Mutational analysis of a nanobody designed against a phage tail assembly chaperone

The target was a phage tail assembly chaperone family protein (TAC) from Moraxella boevrei, with the sequence: MNLKDKILALAVANTVVAVASDNVPEGIFVKKLSIGEREIYAKKIDKAMKKSKDNAMNALAFCLVACDEHGEPIFSEDDIDDVNKLPSDLVLDVLDTFNQINGFSQKSQKAVDTAEKN

The starting nanobody (VHH) had the sequence: QVQLQESGGGLVQAGGSLRLSCAASGSTVSDNPTTWYRQAPGKQREWVATMKSSGSAFYASSVEGRFTLSRDNAKNTVYLQMNSLKPEDTAVYYCNLQKDYSEYWGQGTQVTVSS

Folding the sequences together gives this model.
Amino acid sequence: MNLKDKILALAVANTVVAVASDNVPEGIFVKKLSIGEREIYAKKIDKAMKKSKDNAMNALAFCLVACDEHGEPIFSEDDIDDVNKLPSDLVLDVLDTFNQINGFSQKSQKAVDTAEKN
Amino acid sequence: QVQLQESGGGLVQAGGSLRLSCAASGSTVSDNPTTWYRQAPGKQREWVATMKSSGSAFYASSVEGRFTLSRDNAKNTVYLQMNSLKPEDTAVYYCNLQKDYSEYWGQGTQVTVSS
């Protein structure tokens, strides 16, 4: 098997990650995104930021990322108003898990790089 | 440095039982969620079961009622009791620990269920 085929075989290994916080009910998962899925997610978030009068960014993100054990969405974007009523620690713990797994967290390499250069 | 070591895999007849162990070092199973995944050749890695730091556990629909998680905090070990095993349970089973949302993996243990 050539190098290209070996690289492309990595696409088969995508799995869901259970959100294991005590603030989150059982059965909520997040996915490690493919690069294409990551771009779609980022575009939807960016579009919503430009319309920021609604202030529903966390609810939108939650609807986009929360899935079941099979990777199927639990919510749609039509559910944003309902999701805005959920406990904040539930929503934020799901998003924190998603952001860390997919490298949207901002605290890691920048903080280390700054400390090492000082 | 977090390290995980799975053990307890093997060959078993359908309907039989095995108990897998995941021994952790460098972090504690009482403070950090642990998860079992499995992967058969040529298939996606599948979520099997998660134990929250609280000690409560939940399971994939394919194994619920047959598999049970437990832990021994003094030995820093999580156990997966697998009963009523089926040929479709044949896979390499991986232990996973989440600390600060980062994941740590063991090397895996092979489970083979013969019909």

Residues are numbered sequentially along each chain, without an antibody numbering scheme. All structures and binding effects reported here were computed, and none was measured.

The site spanned a strand, nearby loops and a helix of the target. From the binder's framework, Tyr37 hydrogen-bonded to the backbone of target Val16, and Trp47 rested against target Ala18, Phe29 and Glu69. CDR1 Pro33 met target Ala20, while CDR2 faced the stretch from target Ala18 to Glu26. In CDR3, Tyr101 lay along the target helix and Glu103 formed a salt bridge with target Lys32. Each trial introduced mutations into the best binder so far, termed the template.

1. The p.Ala57Thr + p.Ser102Thr variant was predicted to bind less avidly than the template. CDR2 position 57 grazed target Glu26 before and after, while CDR3 Thr102 turned a marginal contact with target Gln100 into a hydrogen bond. Further hydrogen bonds formed to target Asp22 and Asp93, and that of Tyr37 moved from target Val16 to Ala18. However, Thr50 and Lys52 lost their packing against target Ala18 and Ala20, respectively, which may have outweighed the gains. The template was retained.

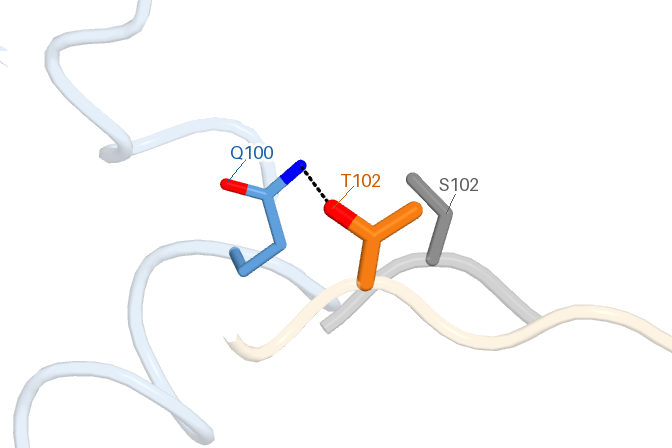
The p.Ser102Thr site beside target Gln100, with the old side chain gray, the new one orange and target residues blue, as in all close-ups. Here and below, any dashes link polar atoms that lie close in one sampled model; only those that persist from model to model count as bonds in the text.

2. It seemed from the calculations that p.Ser56Asn + p.Ala57Tyr was highly unfavorable to binding. Both original CDR2 residues were small and only brushed target Glu26, yet the variant could not be placed reliably on the target. The larger side chains may have disturbed the loop, although the contacts gave no explanation.

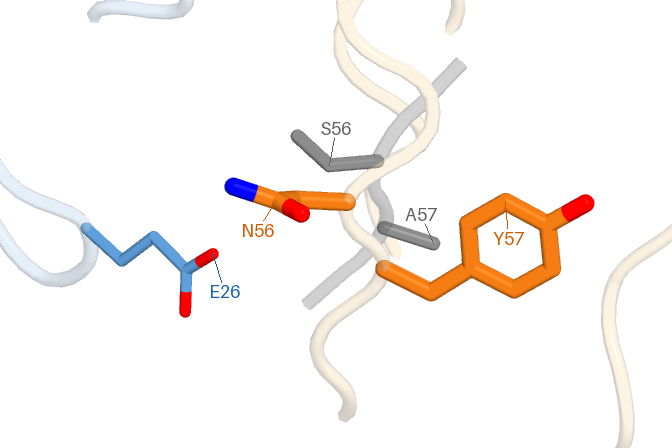
The p.Ser56Asn + p.Ala57Tyr sites near target Glu26.

3. The p.Phe58Val + p.Gln98Glu mutant was expected to bind far less avidly than the template. No dependable complex emerged. Valine would offer less surface than the CDR2 ring that had covered target Ala18 and Glu26, and CDR3 Glu98 would put a charge near the nonpolar target residues Val17 and Ala18. Either could have been costly.

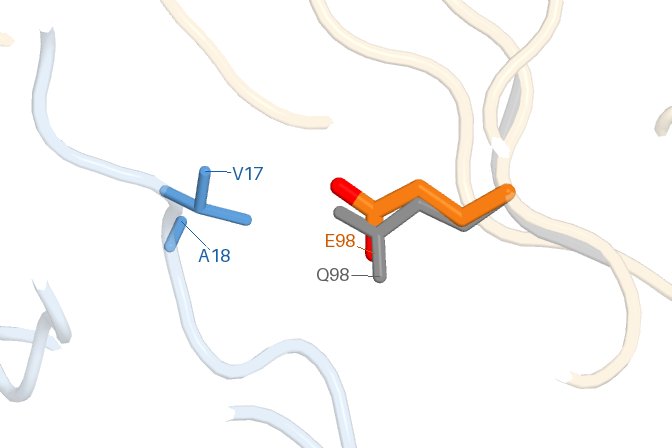
The p.Gln98Glu site near target Val17 and Ala18, with the variant overlaid on the template's pose.

4. With p.Ala57Phe + p.Phe58His, the binder's modelled hold on the target loosened greatly. Its position became uncertain. Histidine kept a ring at 58, but a smaller and more polar one, and an aromatic residue next door evidently did not compensate.

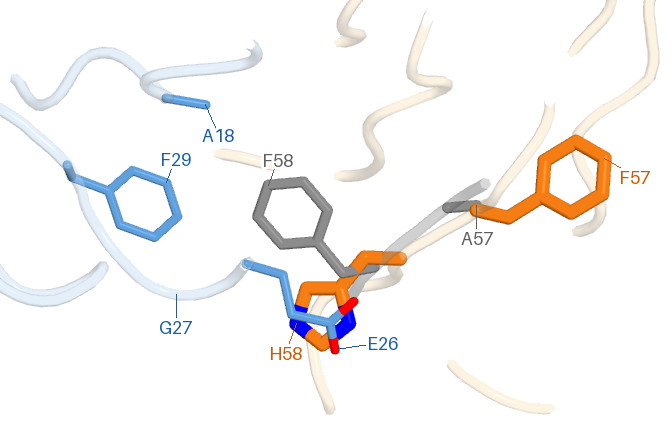
The p.Ala57Phe + p.Phe58His sites with target Ala18, Glu26, Gly27 and Phe29.

5. Carrying p.Ser56Thr + p.Ala57Pro, the binder was impaired in predicted binding relative to the template. Both positions still skimmed target Glu26, so the contacts did not account for the loss. Proline restricts the backbone and might have strained CDR2.

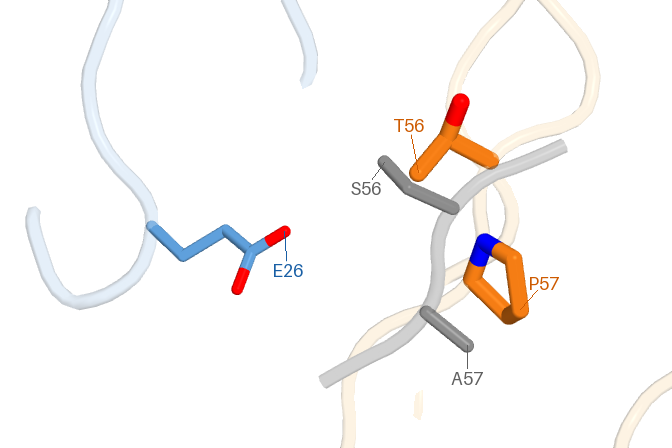
The p.Ser56Thr + p.Ala57Pro sites beside target Glu26.

6. For p.Lys52Gly + p.Glu103Arg, much weaker binding was computed. No reliable arrangement was found. Glycine removed the CDR2 side chain that had lain against target Ala20 and hydrogen-bonded to the backbone of target Val24. Arginine at 103 would also bring a like charge toward target Lys32, and the two effects could not be separated.

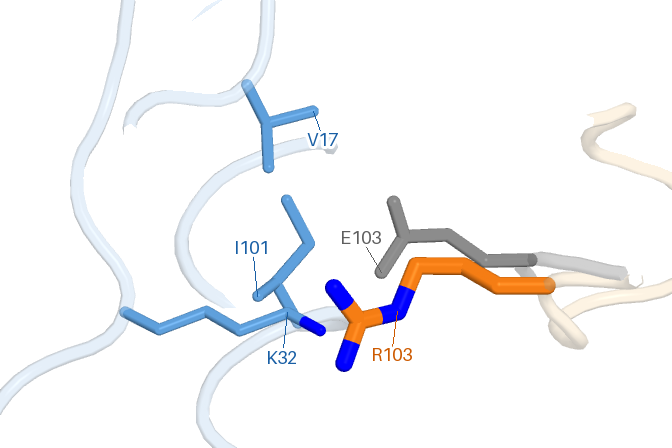
The p.Glu103Arg site with target Val17, Lys32 and Ile101, with the variant overlaid on the template's pose.

7. The p.Thr50Ala + p.Ser54Thr variant was likely, by calculation, to bind far less avidly than the template. Its placement was unresolved. In CDR2, Thr50 had rested on target Ala18 and Ser54 had just reached target Asp22. Loss of the hydroxyl at 50 or added branching at 54 might have mattered, but the old contacts did little to explain so large an effect.

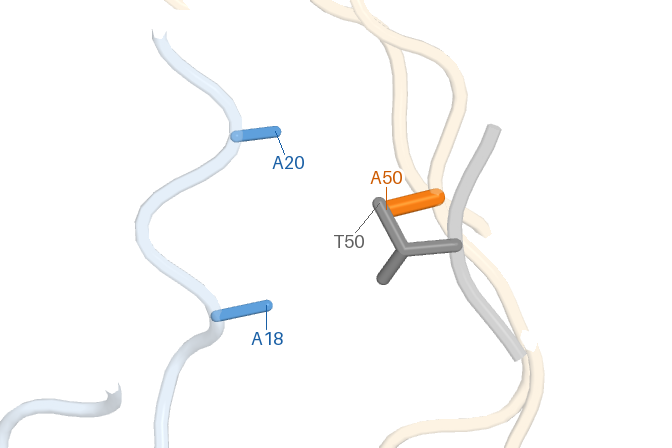
The p.Thr50Ala site near target Ala18 and Ala20.

8. In the template, p.Thr50Lys + p.Lys52His appeared strongly unfavorable to predicted binding. The model settled on no trustworthy complex. A long, charged residue at 50 probably suited target Ala18 poorly, and histidine at 52 may have been too short to reach the backbone of target Val24.

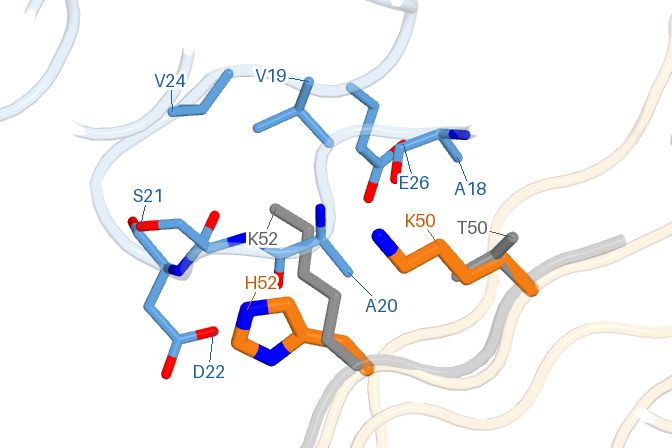
The p.Thr50Lys + p.Lys52His sites with target Ala18, Ala20, Val24 and Glu26, with the variant overlaid on the template's pose.

9. The p.Ala57Arg + p.Tyr101Leu mutant was expected to bind much less avidly than the template. Its binding mode was uncertain. Arginine offered a charge complementary to target Glu26, but leucine removed the broad ring that had lain across Asp96, Thr97 and Gln100 of the target helix, plausibly the greater change. The starting design remained the template.

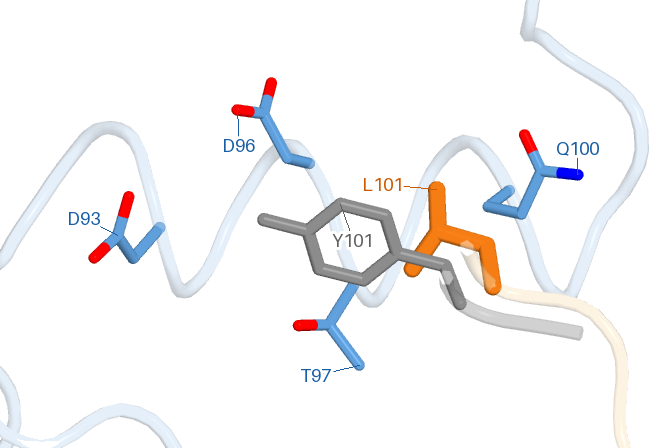
The p.Tyr101Leu site with target Asp93, Asp96, Thr97 and Gln100, with the variant overlaid on the template's pose.

10. With p.Phe58Trp + p.Glu103Gln, the predicted hold on the target tightened. Trp58 kept contact with target Glu26 but left Ala18. Gln103 gave up the salt bridge and settled against target Val17 and Ile101, nonpolar neighbors that presumably suited a neutral amide better than a carboxylate. Tyr37 also met target Val17 and moved its hydrogen bond to the backbone of target Ala18, while Ser53 bonded to target Asp22. Thr50 and Lys52 lost packing. Similar shifts had occurred in trial 1, so the new side chains were the likelier source of the gain, though neither could be credited alone. This variant became the template.

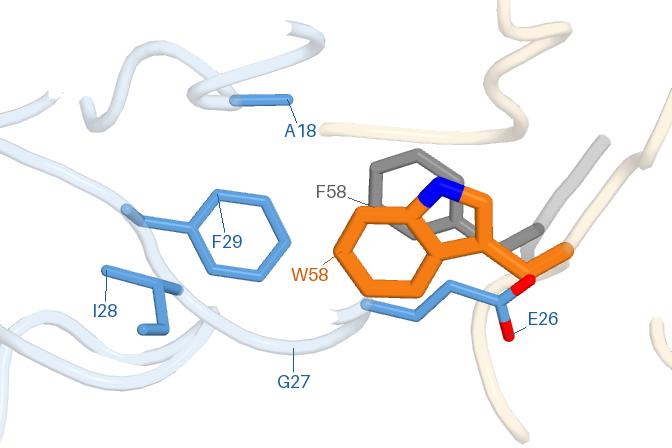
The p.Phe58Trp site with target Ala18, Glu26, Gly27 and Phe29.

11. Carrying p.Ala57Thr + p.Ser102Ile, the binder was improved in modelled binding relative to the template. Thr57 stayed at the fringe of target Glu26, whereas Ile102 made firm contact with target Gln100, which serine had only grazed. Comparison with trial 1 suggested that nonpolar bulk served better here than a hydrogen bond, although the templates differed. Both mutations were carried forward.

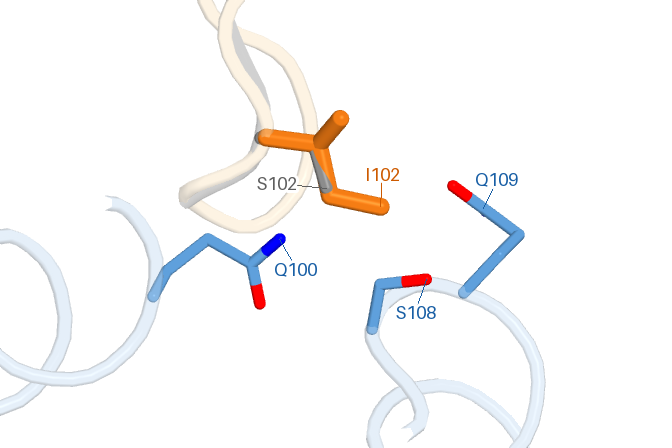
The p.Ser102Ile site with target Gln100, Ser108 and Gln109.

12. For p.Asp100Leu + p.Tyr101Trp, the computation gave far weaker binding. Neither aspartate nor leucine at CDR3 position 100 touched the target steadily. In this template, Tyr101 both packed against and hydrogen-bonded to target Asp93. Tryptophan, lacking the hydroxyl, lost that residue while keeping target Asp96 and Gln100, which may explain part of the decline.

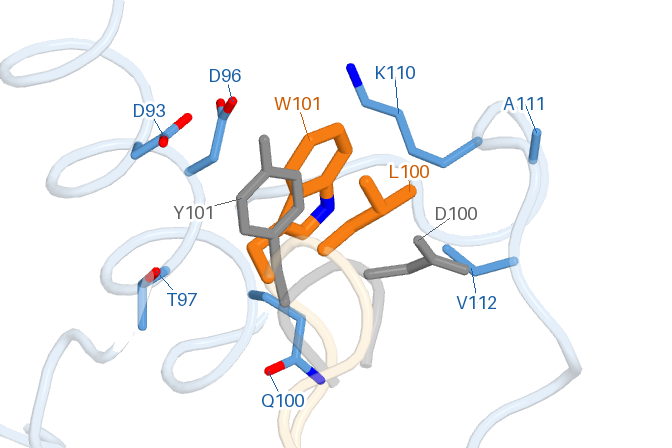
The p.Asp100Leu + p.Tyr101Trp sites with target Asp93, Asp96, Gln100 and Lys110.

13. The p.Ser54Tyr + p.Trp58Asn variant was predicted to bind far less avidly than the template. It could not be positioned with confidence. Asparagine removed the large ring from target Glu26, echoing trials 3 and 4, and tyrosine may have crowded target Asp22.

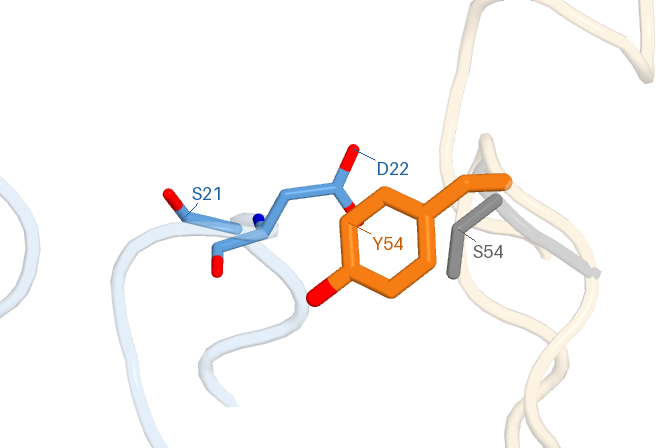
The p.Ser54Tyr site near target Ser21 and Asp22, with the variant overlaid on the template's pose.

14. It seemed that p.Ser54Pro + p.Asp100Leu was very unfavorable to computed binding. Pro54 sat more closely against target Asp22 than serine had, and Leu100 again found no steady partner, so the contacts did not explain the result. Proline lacks a backbone NH to offer an aspartate, while the recurrence of Leu100 from trial 12 hinted that Asp100 helped to shape CDR3.

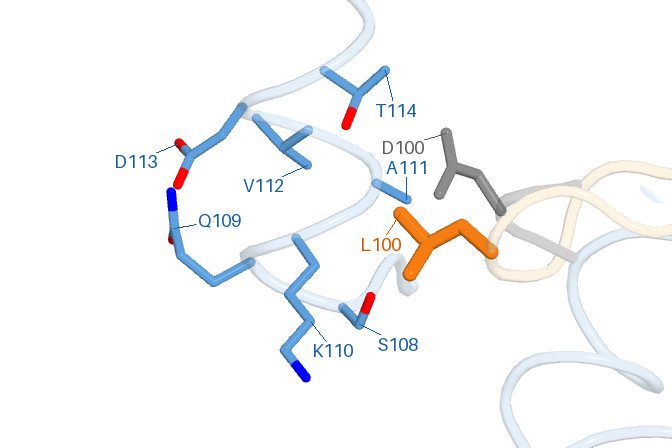
The p.Asp100Leu site with target residues Ser108 to Thr114.

15. The p.Thr57Arg + p.Tyr101Leu mutant was expected to bind less avidly than the template. These residues, also present in trial 9, now yielded an interpretable complex. Arg57 merely brushed target Glu26 without forming a salt bridge, although Ser56 gained a hydrogen bond there. Leu101 retained target Asp96 but lost Asp93 and Gln100, which probably outweighed that bond.

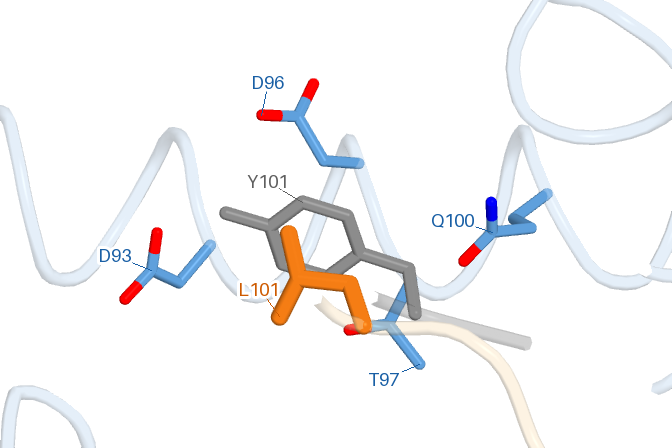
The p.Tyr101Leu site with target Asp93, Asp96, Thr97 and Gln100.

16. With p.Gln98Ile + p.Asp100Tyr, the modelled hold on the target loosened sharply. No credible placement was obtained. Gln98 had only lightly touched target Ala18, Ala20, Ser21 and Thr97, and Asp100 had no steady partner. The cause may therefore have lain in CDR3 conformation, with two polar residues exchanged for more hydrophobic ones.

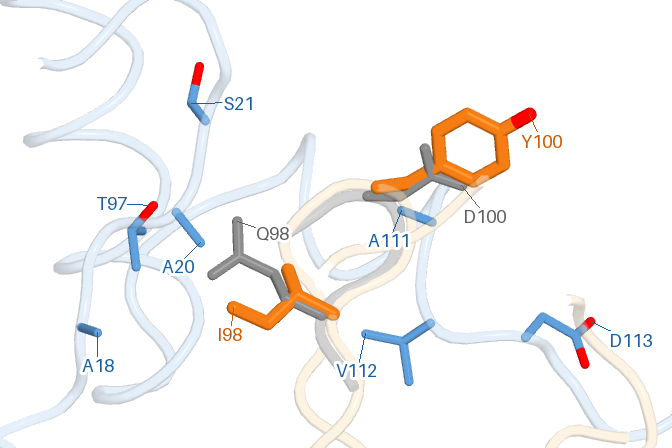
The p.Gln98Ile + p.Asp100Tyr sites with target Ala18, Ala20, Ser21, Thr97 and Val112.

17. Carrying p.Trp58Phe + p.Ile102Val, the binder was impaired in predicted binding. Phe58 still met target Glu26 and Val102 still met target Gln100. Since the partners were unchanged, the loss plausibly reflected the smaller surface of one or both side chains. The design from trial 11 remained the template.

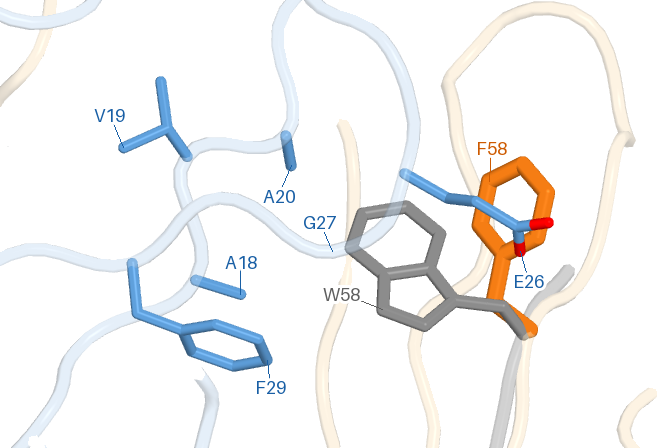
The p.Trp58Phe site with target Ala18, Glu26, Gly27 and Phe29.

18. For p.Thr50Ser + p.Ser53Ala, tighter binding was computed. Ser50, like threonine in this template, only skimmed target Ala18 and Ala20. Ala53 surrendered its hydrogen bond to target Asp22, but Ser54 now bonded to that residue through both backbone and side chain, and Lys52 came to rest against it. The smaller residues may have let CDR2 fit more closely around the aspartate. Both mutations were retained.

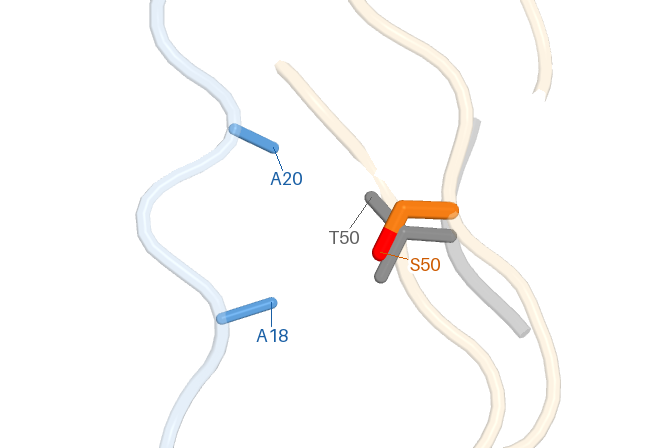
The p.Thr50Ser site near target Ala18 and Ala20.

The design from trial 18 was the best overall and was predicted to bind far better than the starting nanobody, with a confidently modelled interface. It carried p.Thr50Ser + p.Ser53Ala + p.Ala57Thr + p.Phe58Trp + p.Ser102Ile + p.Glu103Gln.

Its sequence was: QVQLQESGGGLVQAGGSLRLSCAASGSTVSDNPTTWYRQAPGKQREWVASMKASGSTWYASSVEGRFTLSRDNAKNTVYLQMNSLKPEDTAVYYCNLQKDYIQYWGQGTQVTVSS

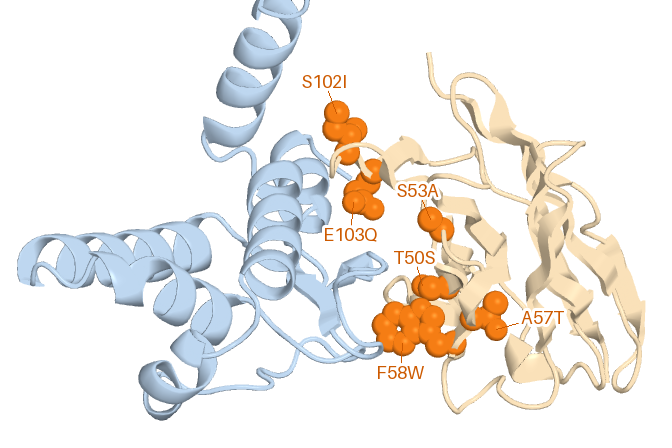
The final complex, with the target pale blue, the binder pale orange and side chains that differ from the start shown as orange spheres.

Because mutations were tested in pairs, preferences at single positions remained inferences. On the target helix, the predictions favored Tyr101, whose ring lay along target Asp96, Thr97 and Gln100 and whose hydroxyl could reach target Asp93. Beside it, they favored a sizeable aliphatic residue at 102 against target Gln100, and neutral glutamine at 103 against target Val17 and Ile101. In CDR2, they favored a large aromatic residue at 58 over target Glu26 and Gly27, lysine at 52 to reach the backbone of target Val24, and serine at 54 to hydrogen-bond with target Asp22, with small residues at 50 and 53. Pro33, Tyr37, Gln44 and Trp47 completed the interface but were never varied.

The predictions disfavored variants with smaller side chains at 58, with aromatic residues, proline or arginine at 57, or with replacements of Lys52, Ser54 or Tyr101. The same held for Gln98 and Asp100, despite their scant contact with the target. Overall, the models favored broad packing and well-placed hydrogen bonds, and did not require the original salt bridge to target Lys32.